# A nanobody against a DNA-3-methyladenine glycosylase 2 family protein from Promicromonospora

## The site and the starting paratope

The chemical problem here is a surface of mixed character. One target helix carries three arginines, R61, R67 and R68, which call for negative charge or aromatic faces. Close by lie greasier spots, P58, Y99, M100 and V101, and a second helix offers A103, E104 and S107. A binder has to satisfy the charges without wasting the nonpolar surface between them.

The target may be a single domain of the full protein: MSDAPAVTPTPTWGEVFPWFREVMAEDDAWYVGQVDSKTDIGIARLADAAVTRLKSLPVGRLFPAVRRVERLDELTWPKHRLLNALHRGGCFTGDDLSYMVIAEMLSWESVGPVIVKQILEVVALEEIRASTTR

The binder is a nanobody, which starts as: EVQLVESGGGLVQPGGSLRLSCTTSTSLSSIVIMGWYRQAPGKQRELVASITNRGRTFYADSMKGRFTISRDNARNTVFLEMNNLTTEDTAVYYCNAIAPKDRYEFDDYWGQGTQVTVSS

Modelled complex:
């Protein structure tokens, strides 16, 4: 369209989350798919892998874009419980969350793998958003 | 860049103890997590223990409570106390740090490794 700005190609899952290739190498075909295809399934798989196989790593290591978020309440949370759990854990900024090791979050009172996965799904969506608005 | 220097490895008899040290070139408060990994001949490098900048510790299940990780912020040093060692603990032990690379990204930094040999 002659009046529209140039559109940056949608990145692939492997371009946005290169660490996922090392964890889920058997999914090479999925890795080359675009992040705007089957997004809900993809972020659920990423969050599950992070919690189950990479929980000794900080959130910012896996999802670097979160560190740029000035306040976590700027993100879209599907449930207030998720943001409340972060606030109780001392995470108010993206920088706070980026330094949080995933297993530390799992140790928080009333916070288990489901809550942490849901938090990481929001963070993964922010990573995708940041990669598409560059 | 974060530089890591390990020390404290050596030869020890089964049932013995060793204390490994890892000194960093930067403040431990700027490092998200410090860890010890080990690699025995013919095996993959595996996590032994790690400690966050908030002091929370993690241990691989195979360490069975024999190892203790700790930190001394004043000396920029992380320690691994290894007790009741067996020949299966023989490996090169590596210090690892995850720290900010730039405004947005973290990176891994590794020491050169220190040999631990458990032999009678």

Residues are numbered sequentially along each chain, not by an antibody scheme. Structures and outcomes alike come from a prediction model's view of the interface; nothing has been tested in the lab.

In the starting model, binder V32 and I33 (CDR1) reach P58, Y99 and V101. T52, R54 and R56 (CDR2) lie near M100, V101 and E104. In CDR3, F106 sits among G60, R61, R67, S98 and Y99, while D108 forms a salt bridge with R61.

## CDR2 and the helix around E104

Step 1 makes R56F in CDR2. The change is predicted to be strongly beneficial, and F56 enters the current lead. R56 rests against target E104 without a modelled salt bridge; F56 covers A103, E104 and S107. A plausible reason is that a flat, nonpolar ring suits this mostly small-residue surface. The gain comes despite weaker contacts from I33 and T52.

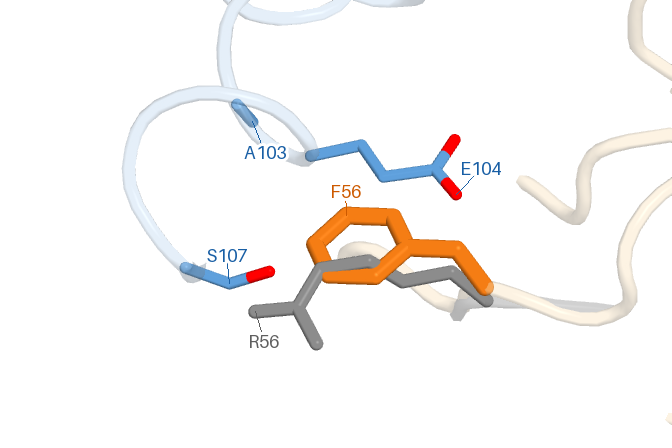
Close-up of R56F, with the old side chain in gray, the new one in orange and target residues A103, E104 and S107 in blue. In every panel, a dashed line is a polar contact in that particular model; the description keeps to bonds found in a majority of the models.

Step 2 pairs V32L in CDR1 with F56R in CDR2. Together they are computed to be very unfavorable, so the lead is unchanged. V32 touches P58 and Y99, and F56 covers A103, E104 and S107; with both replaced, the model no longer settles on a reliable placement for either side chain. R56 gives up the aromatic surface, which may contribute, but the pair cannot be separated.

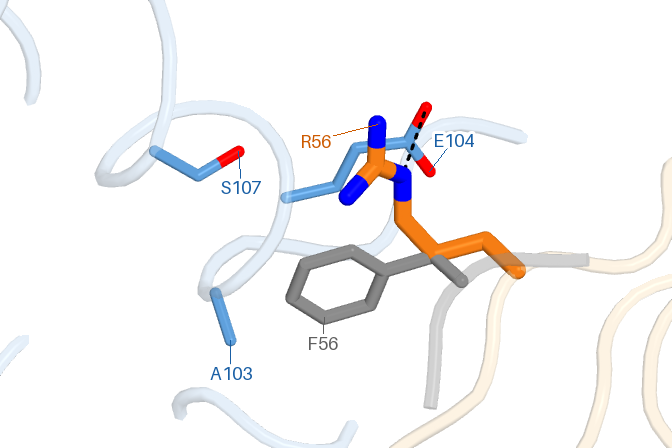
Close-up of F56R, shown with target residues A103, E104 and S107.

Step 3 combines R54P in CDR2 with Y104F in CDR3. The double variant is much less likely to bind, by the model, and is set aside. F104 still lies against target R68, as Y104 does. P54, however, loses R54's contact with M100 and only grazes E104, and F58 lets go of K55. The short, uncharged proline is the likelier culprit, though this is an inference from the contacts.

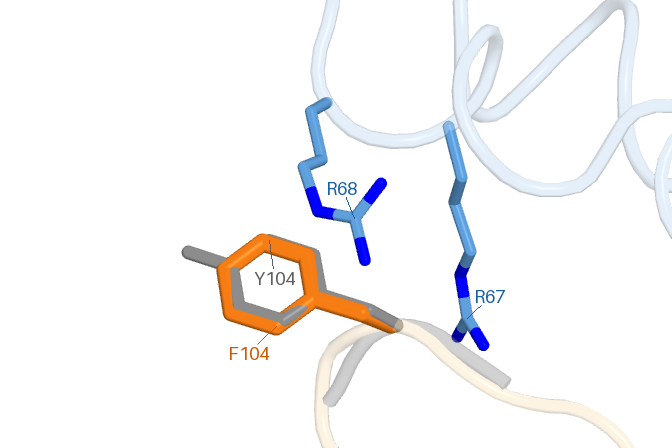
Close-up of Y104F, shown with target residues R67 and R68.

## CDR3 among the arginines and Y99

Step 4 tests F106Y alone, in CDR3. It underperforms the current lead in silico, and F106 stays. The contacts do not readily explain this: Y106 still packs on G60, R61, R67 and Y99, adds hydrogen bonds to S98, and I33 gains contact with P58 and V101. Perhaps the added hydroxyl costs more to bury than its hydrogen bonds return.

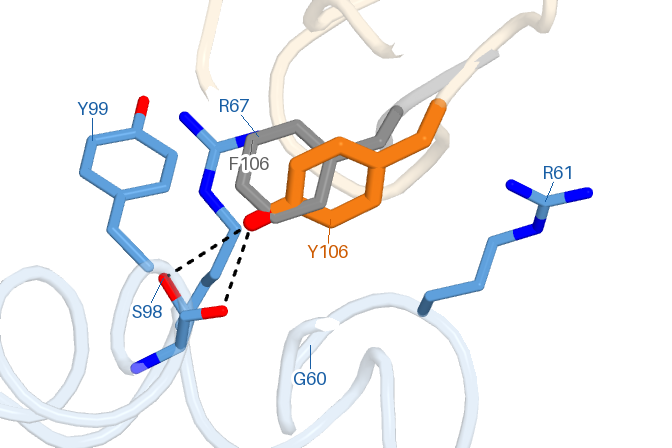
Close-up of F106Y, shown with target residues G60, R61, R67, S98 and Y99.

Step 5 introduces F58D in CDR2 and D108E in CDR3. The pair is predicted to be neutral, and the lead is kept as it is. D58 trades F58's packing on K55 and S56 for a salt bridge with K55, while still touching A103. E108 preserves the salt bridge that D108 makes with R61. Opposite charge apparently makes up for lost nonpolar contact at 58, although the two changes are scored only together.

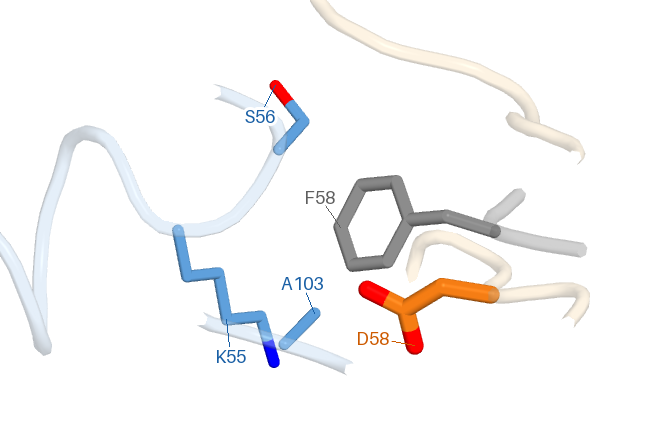
Close-up of F58D, shown with target residues K55, S56 and A103.

Step 6 joins T52M in CDR2 to F106R in CDR3. This combination is predicted to be severely deleterious and is not carried forward. T52 packs on V101 and F106 on the surface between G60 and Y99; neither replacement gets a dependable position in the model. A positive charge at 106 would face target R61 and R67, a likely source of repulsion, but M52 may share the blame.

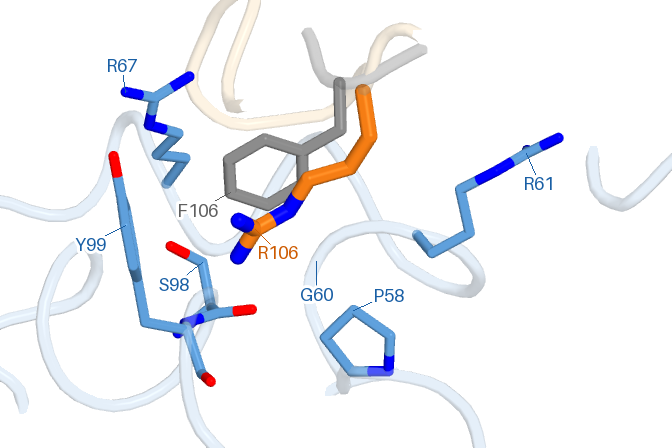
Close-up of F106R, with the variant laid onto the earlier design's pose and target residues P58, G60, R61, R67, S98 and Y99 shown.

## Between M100 and the arginine helix

Step 7 changes R54K in CDR2 and I98V in CDR3. The result is computed to be unfavorable, and both original residues stay. K54 keeps the positive charge but makes only faint contact with M100 and E104, where R54 packs on M100. V98 holds on to P58, just as I98 does. The weaker contact at 54 is the more visible loss, and it comes even as I33 gains P58 and V101.

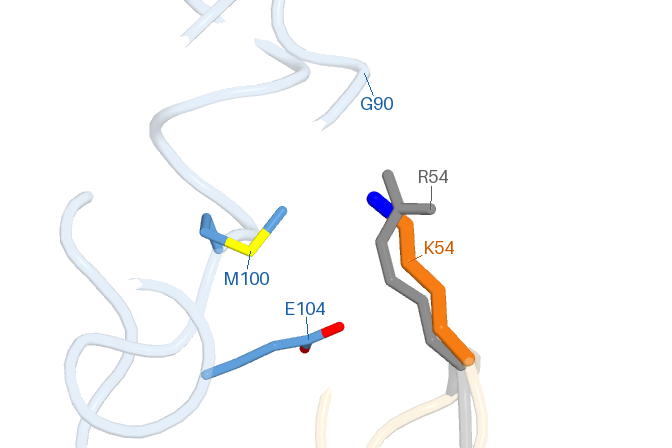
Close-up of R54K, shown with target residues G90, M100 and E104.

Step 8 brings together F56R in CDR2 and F106L in CDR3. The pair is predicted to be very harmful, leaving the lead as it was. The model finds no trustworthy position for R56 or L106, so there are no new contacts to interpret. What goes missing is F56's cover over A103, E104 and S107 and F106's broad packing. F56R has now accompanied two large losses, each time with a partner.

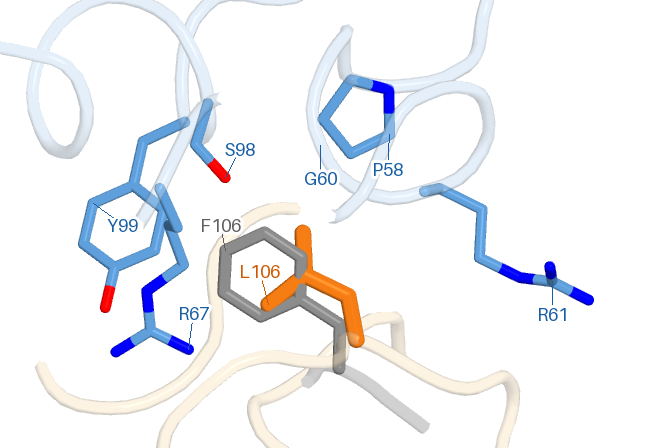
Close-up of F106L, shown with target residues P58, G60, R61, R67, S98 and Y99.

Step 9 places Y104D beside F106Y, both in CDR3. The variant is less likely to bind than the lead, by the model, and is dropped. D104 replaces packing on R68 with a salt bridge to it. Y106 gains P58 and a hydrogen bond to the backbone of S98 but loses R67, and F56 loses S107. F106Y is also unfavorable alone, so the new salt bridge at least does not rescue it.

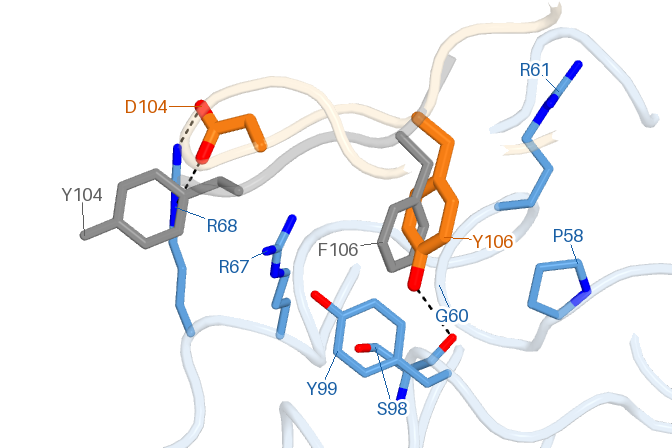
Close-up of F106Y and Y104D, shown with target residues P58, G60, R61, R67, R68, S98 and Y99.

Step 10 couples F56Y in CDR2 with D108N in CDR3. In silico it underperforms the lead by a wide margin. Y56 stays on A103 and E104 and hydrogen-bonds to the backbone of A103, but no longer packs on S107. N108 scarcely meets R61, where D108 makes a salt bridge. Losing that negative charge opposite an arginine probably hurts, though Y56 may contribute.

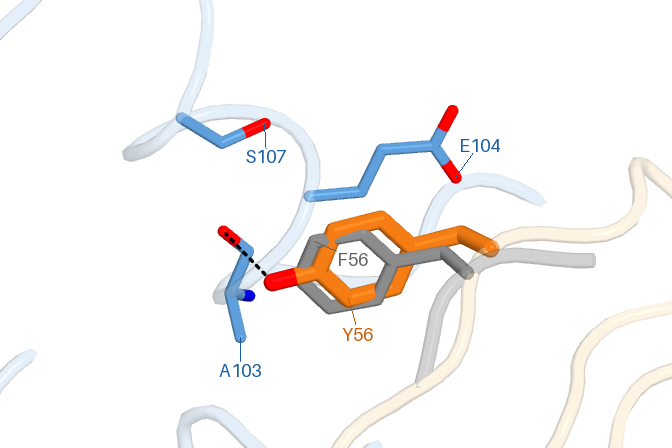
Close-up of F56Y, shown with target residues A103, E104 and S107.

Step 11 sets R54P in CDR2 alongside D108E in CDR3. The change is computed to be highly unfavorable, and the lead stands. Neither new residue has a reliable modelled position, so the contacts say little. The comparison across steps says more: D108E is tolerated beside F58D, whereas R54P has been present in two large losses. That points toward P54 without proving it.

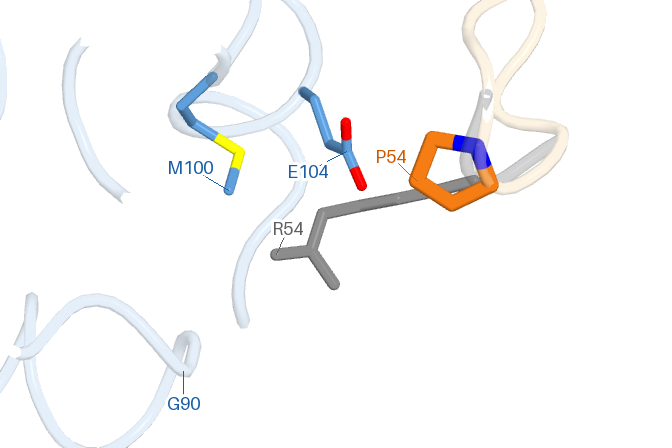
Close-up of R54P, shown with target residues G90, M100 and E104.

## CDR1, CDR2 and the V101 loop

Step 12 makes I33V in CDR1 and F58L in CDR2. The pair is predicted to be helpful, and V33 and L58 join the current lead. I33 only skims S56, P58 and V101, while the smaller V33 packs on V101. L58 keeps all of F58's contacts, with K55, S56 and A103. Trimmed nonpolar side chains may simply fit better here, but the gain belongs to the pair.

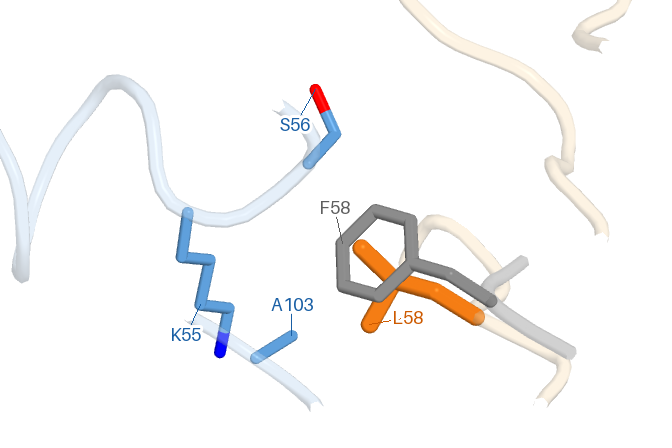
Close-up of F58L, shown with target residues K55, S56 and A103.

Step 13 tries V32Y in CDR1 with S50T in CDR2. By the model, this version is less likely to bind, and V32 and S50 remain. Y32 touches more of the target, adding G60 and S98 to P58 and Y99, yet F106 loses its contact with Y99. The larger ring may compete with F106 for space. T50 has no steady target contact, so its part is unclear.

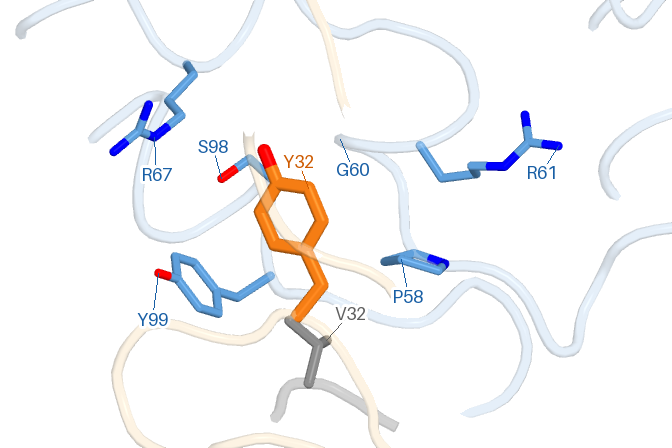
Close-up of V32Y, shown with target residues P58, G60, R61, R67, S98 and Y99.

Step 14 swaps in R54Q in CDR2 and D108Y in CDR3. This is predicted to be strongly deleterious, and neither change is kept. In the lead, R54 packs on M100 and pairs with E104, while D108 pairs with R61. Q54 only brushes E104, and Y108 packs on L57 and R61. Both salt bridges vanish, which plausibly outweighs the new packing; their separate costs are unknown.

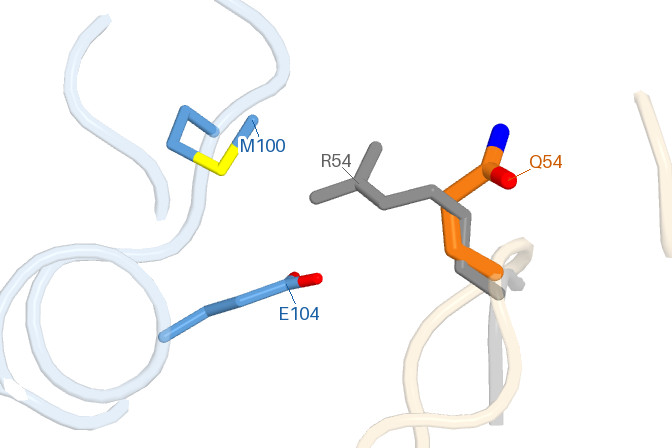
Close-up of R54Q, shown with target residues M100 and E104.

## CDR3 and the arginine helix

Step 15 applies M34V in CDR1 and F106L in CDR3. The pair outperforms the lead in silico, and V34 and L106 are carried forward. L106 packs on P58, G60 and Y99, giving up F106's contacts with R61, R67 and S98. Fewer contacts do not explain a gain. Position 34 has no steady target contact before or after, so any effect there is probably indirect, within the nanobody.

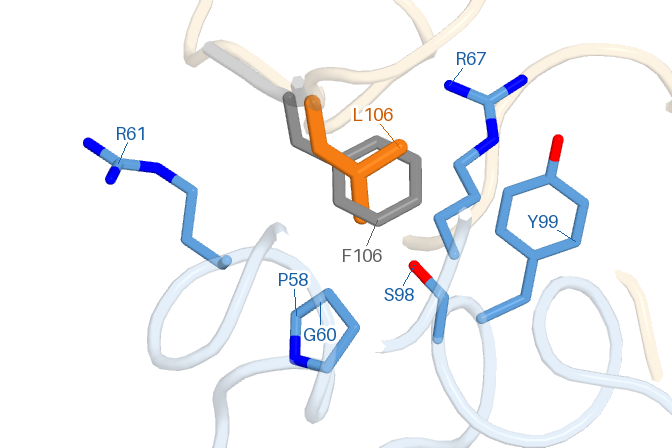
Close-up of F106L, shown with target residues P58, G60, R61, R67, S98 and Y99.

Step 16 adds Y104D and L106H, both in CDR3. The double change is predicted to be very harmful and is left out. D104 keeps its contact with R68 and gains a salt bridge. H106 hydrogen-bonds to the backbone of S98 and touches R61, but loses G60, and V33 loses V101. A polar ring where leucine sits may be poorly suited to this pocket, though D104 is not cleared.

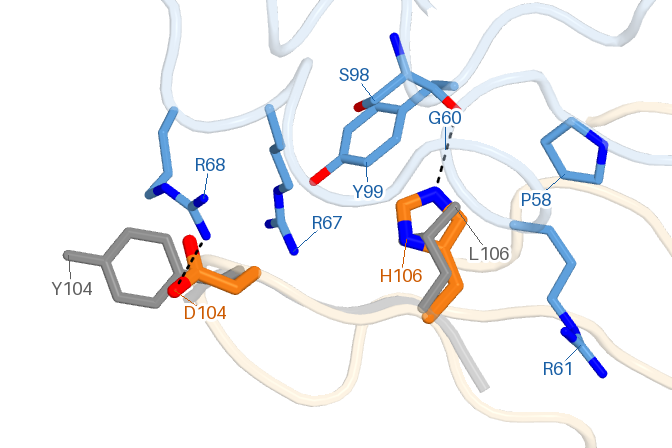
Close-up of L106H and Y104D, shown with target residues P58, G60, R61, R67, R68, S98 and Y99.

Step 17 combines P100D and Y104G in CDR3. The model rates the result as neutral, so the lead does not change. D100 gains a salt bridge with R67 and a hydrogen bond to Y99. Against that, G104 gives up Y104's packing on R68, and the backbones of D102 and R103 lose their hydrogen bonds to R67. New charge pairing and lost contacts seem to cancel.

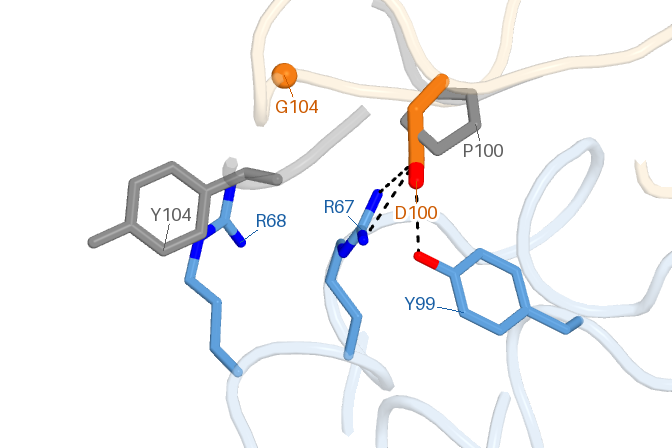
Close-up of P100D and Y104G, shown with target residues R67, R68 and Y99.

The best design overall is therefore the lead from step 15, with I33V, M34V, R56F, F58L and F106L relative to the start. It is predicted to be far better than the starting nanobody: EVQLVESGGGLVQPGGSLRLSCTTSTSLSSIVVVGWYRQAPGKQRELVASITNRGFTLYADSMKGRFTISRDNARNTVFLEMNNLTTEDTAVYYCNAIAPKDRYELDDYWGQGTQVTVSS

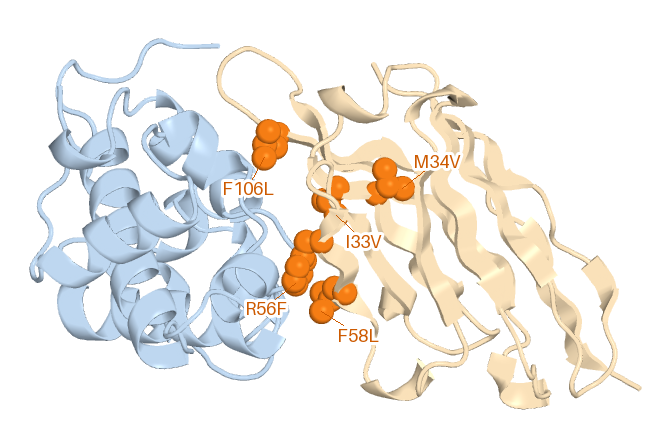
The whole final complex, with the target in pale blue, the binder in pale orange and the side chains that differ from the start as orange spheres.

## What this target wants from a binder

The predictions favor a nonpolar core flanked by well-placed charges. Binder position 56 wants phenylalanine over A103, E104 and S107: arginine is clearly poorer there, and tyrosine fails in the one pair that tests it. Position 106 wants a nonpolar side chain near P58, G60 and Y99. Leucine is in the best design and phenylalanine also serves, whereas tyrosine is unfavorable even alone, and arginine and histidine appear only in strongly unfavorable pairs.

At the edges, charge matters. Arginine at 54 serves M100 and E104, and proline, lysine and glutamine all accompany losses. An acid at 108 answers R61; aspartate is the safe choice, glutamate is tolerated in one pairing, and asparagine and tyrosine coincide with large losses.

Smaller nonpolar residues suit CDR1 and position 58: V32 against P58 and Y99, V33 against V101, and L58 against S56 and A103. Position 104 is less settled, since its changes always come with others, but Y104 on R68 remains a sound default. The main things to avoid are positive or polar groups at 106, loss of charge at 54 or 108, and judging a change by its contact count, because added contacts often accompany a worse prediction here.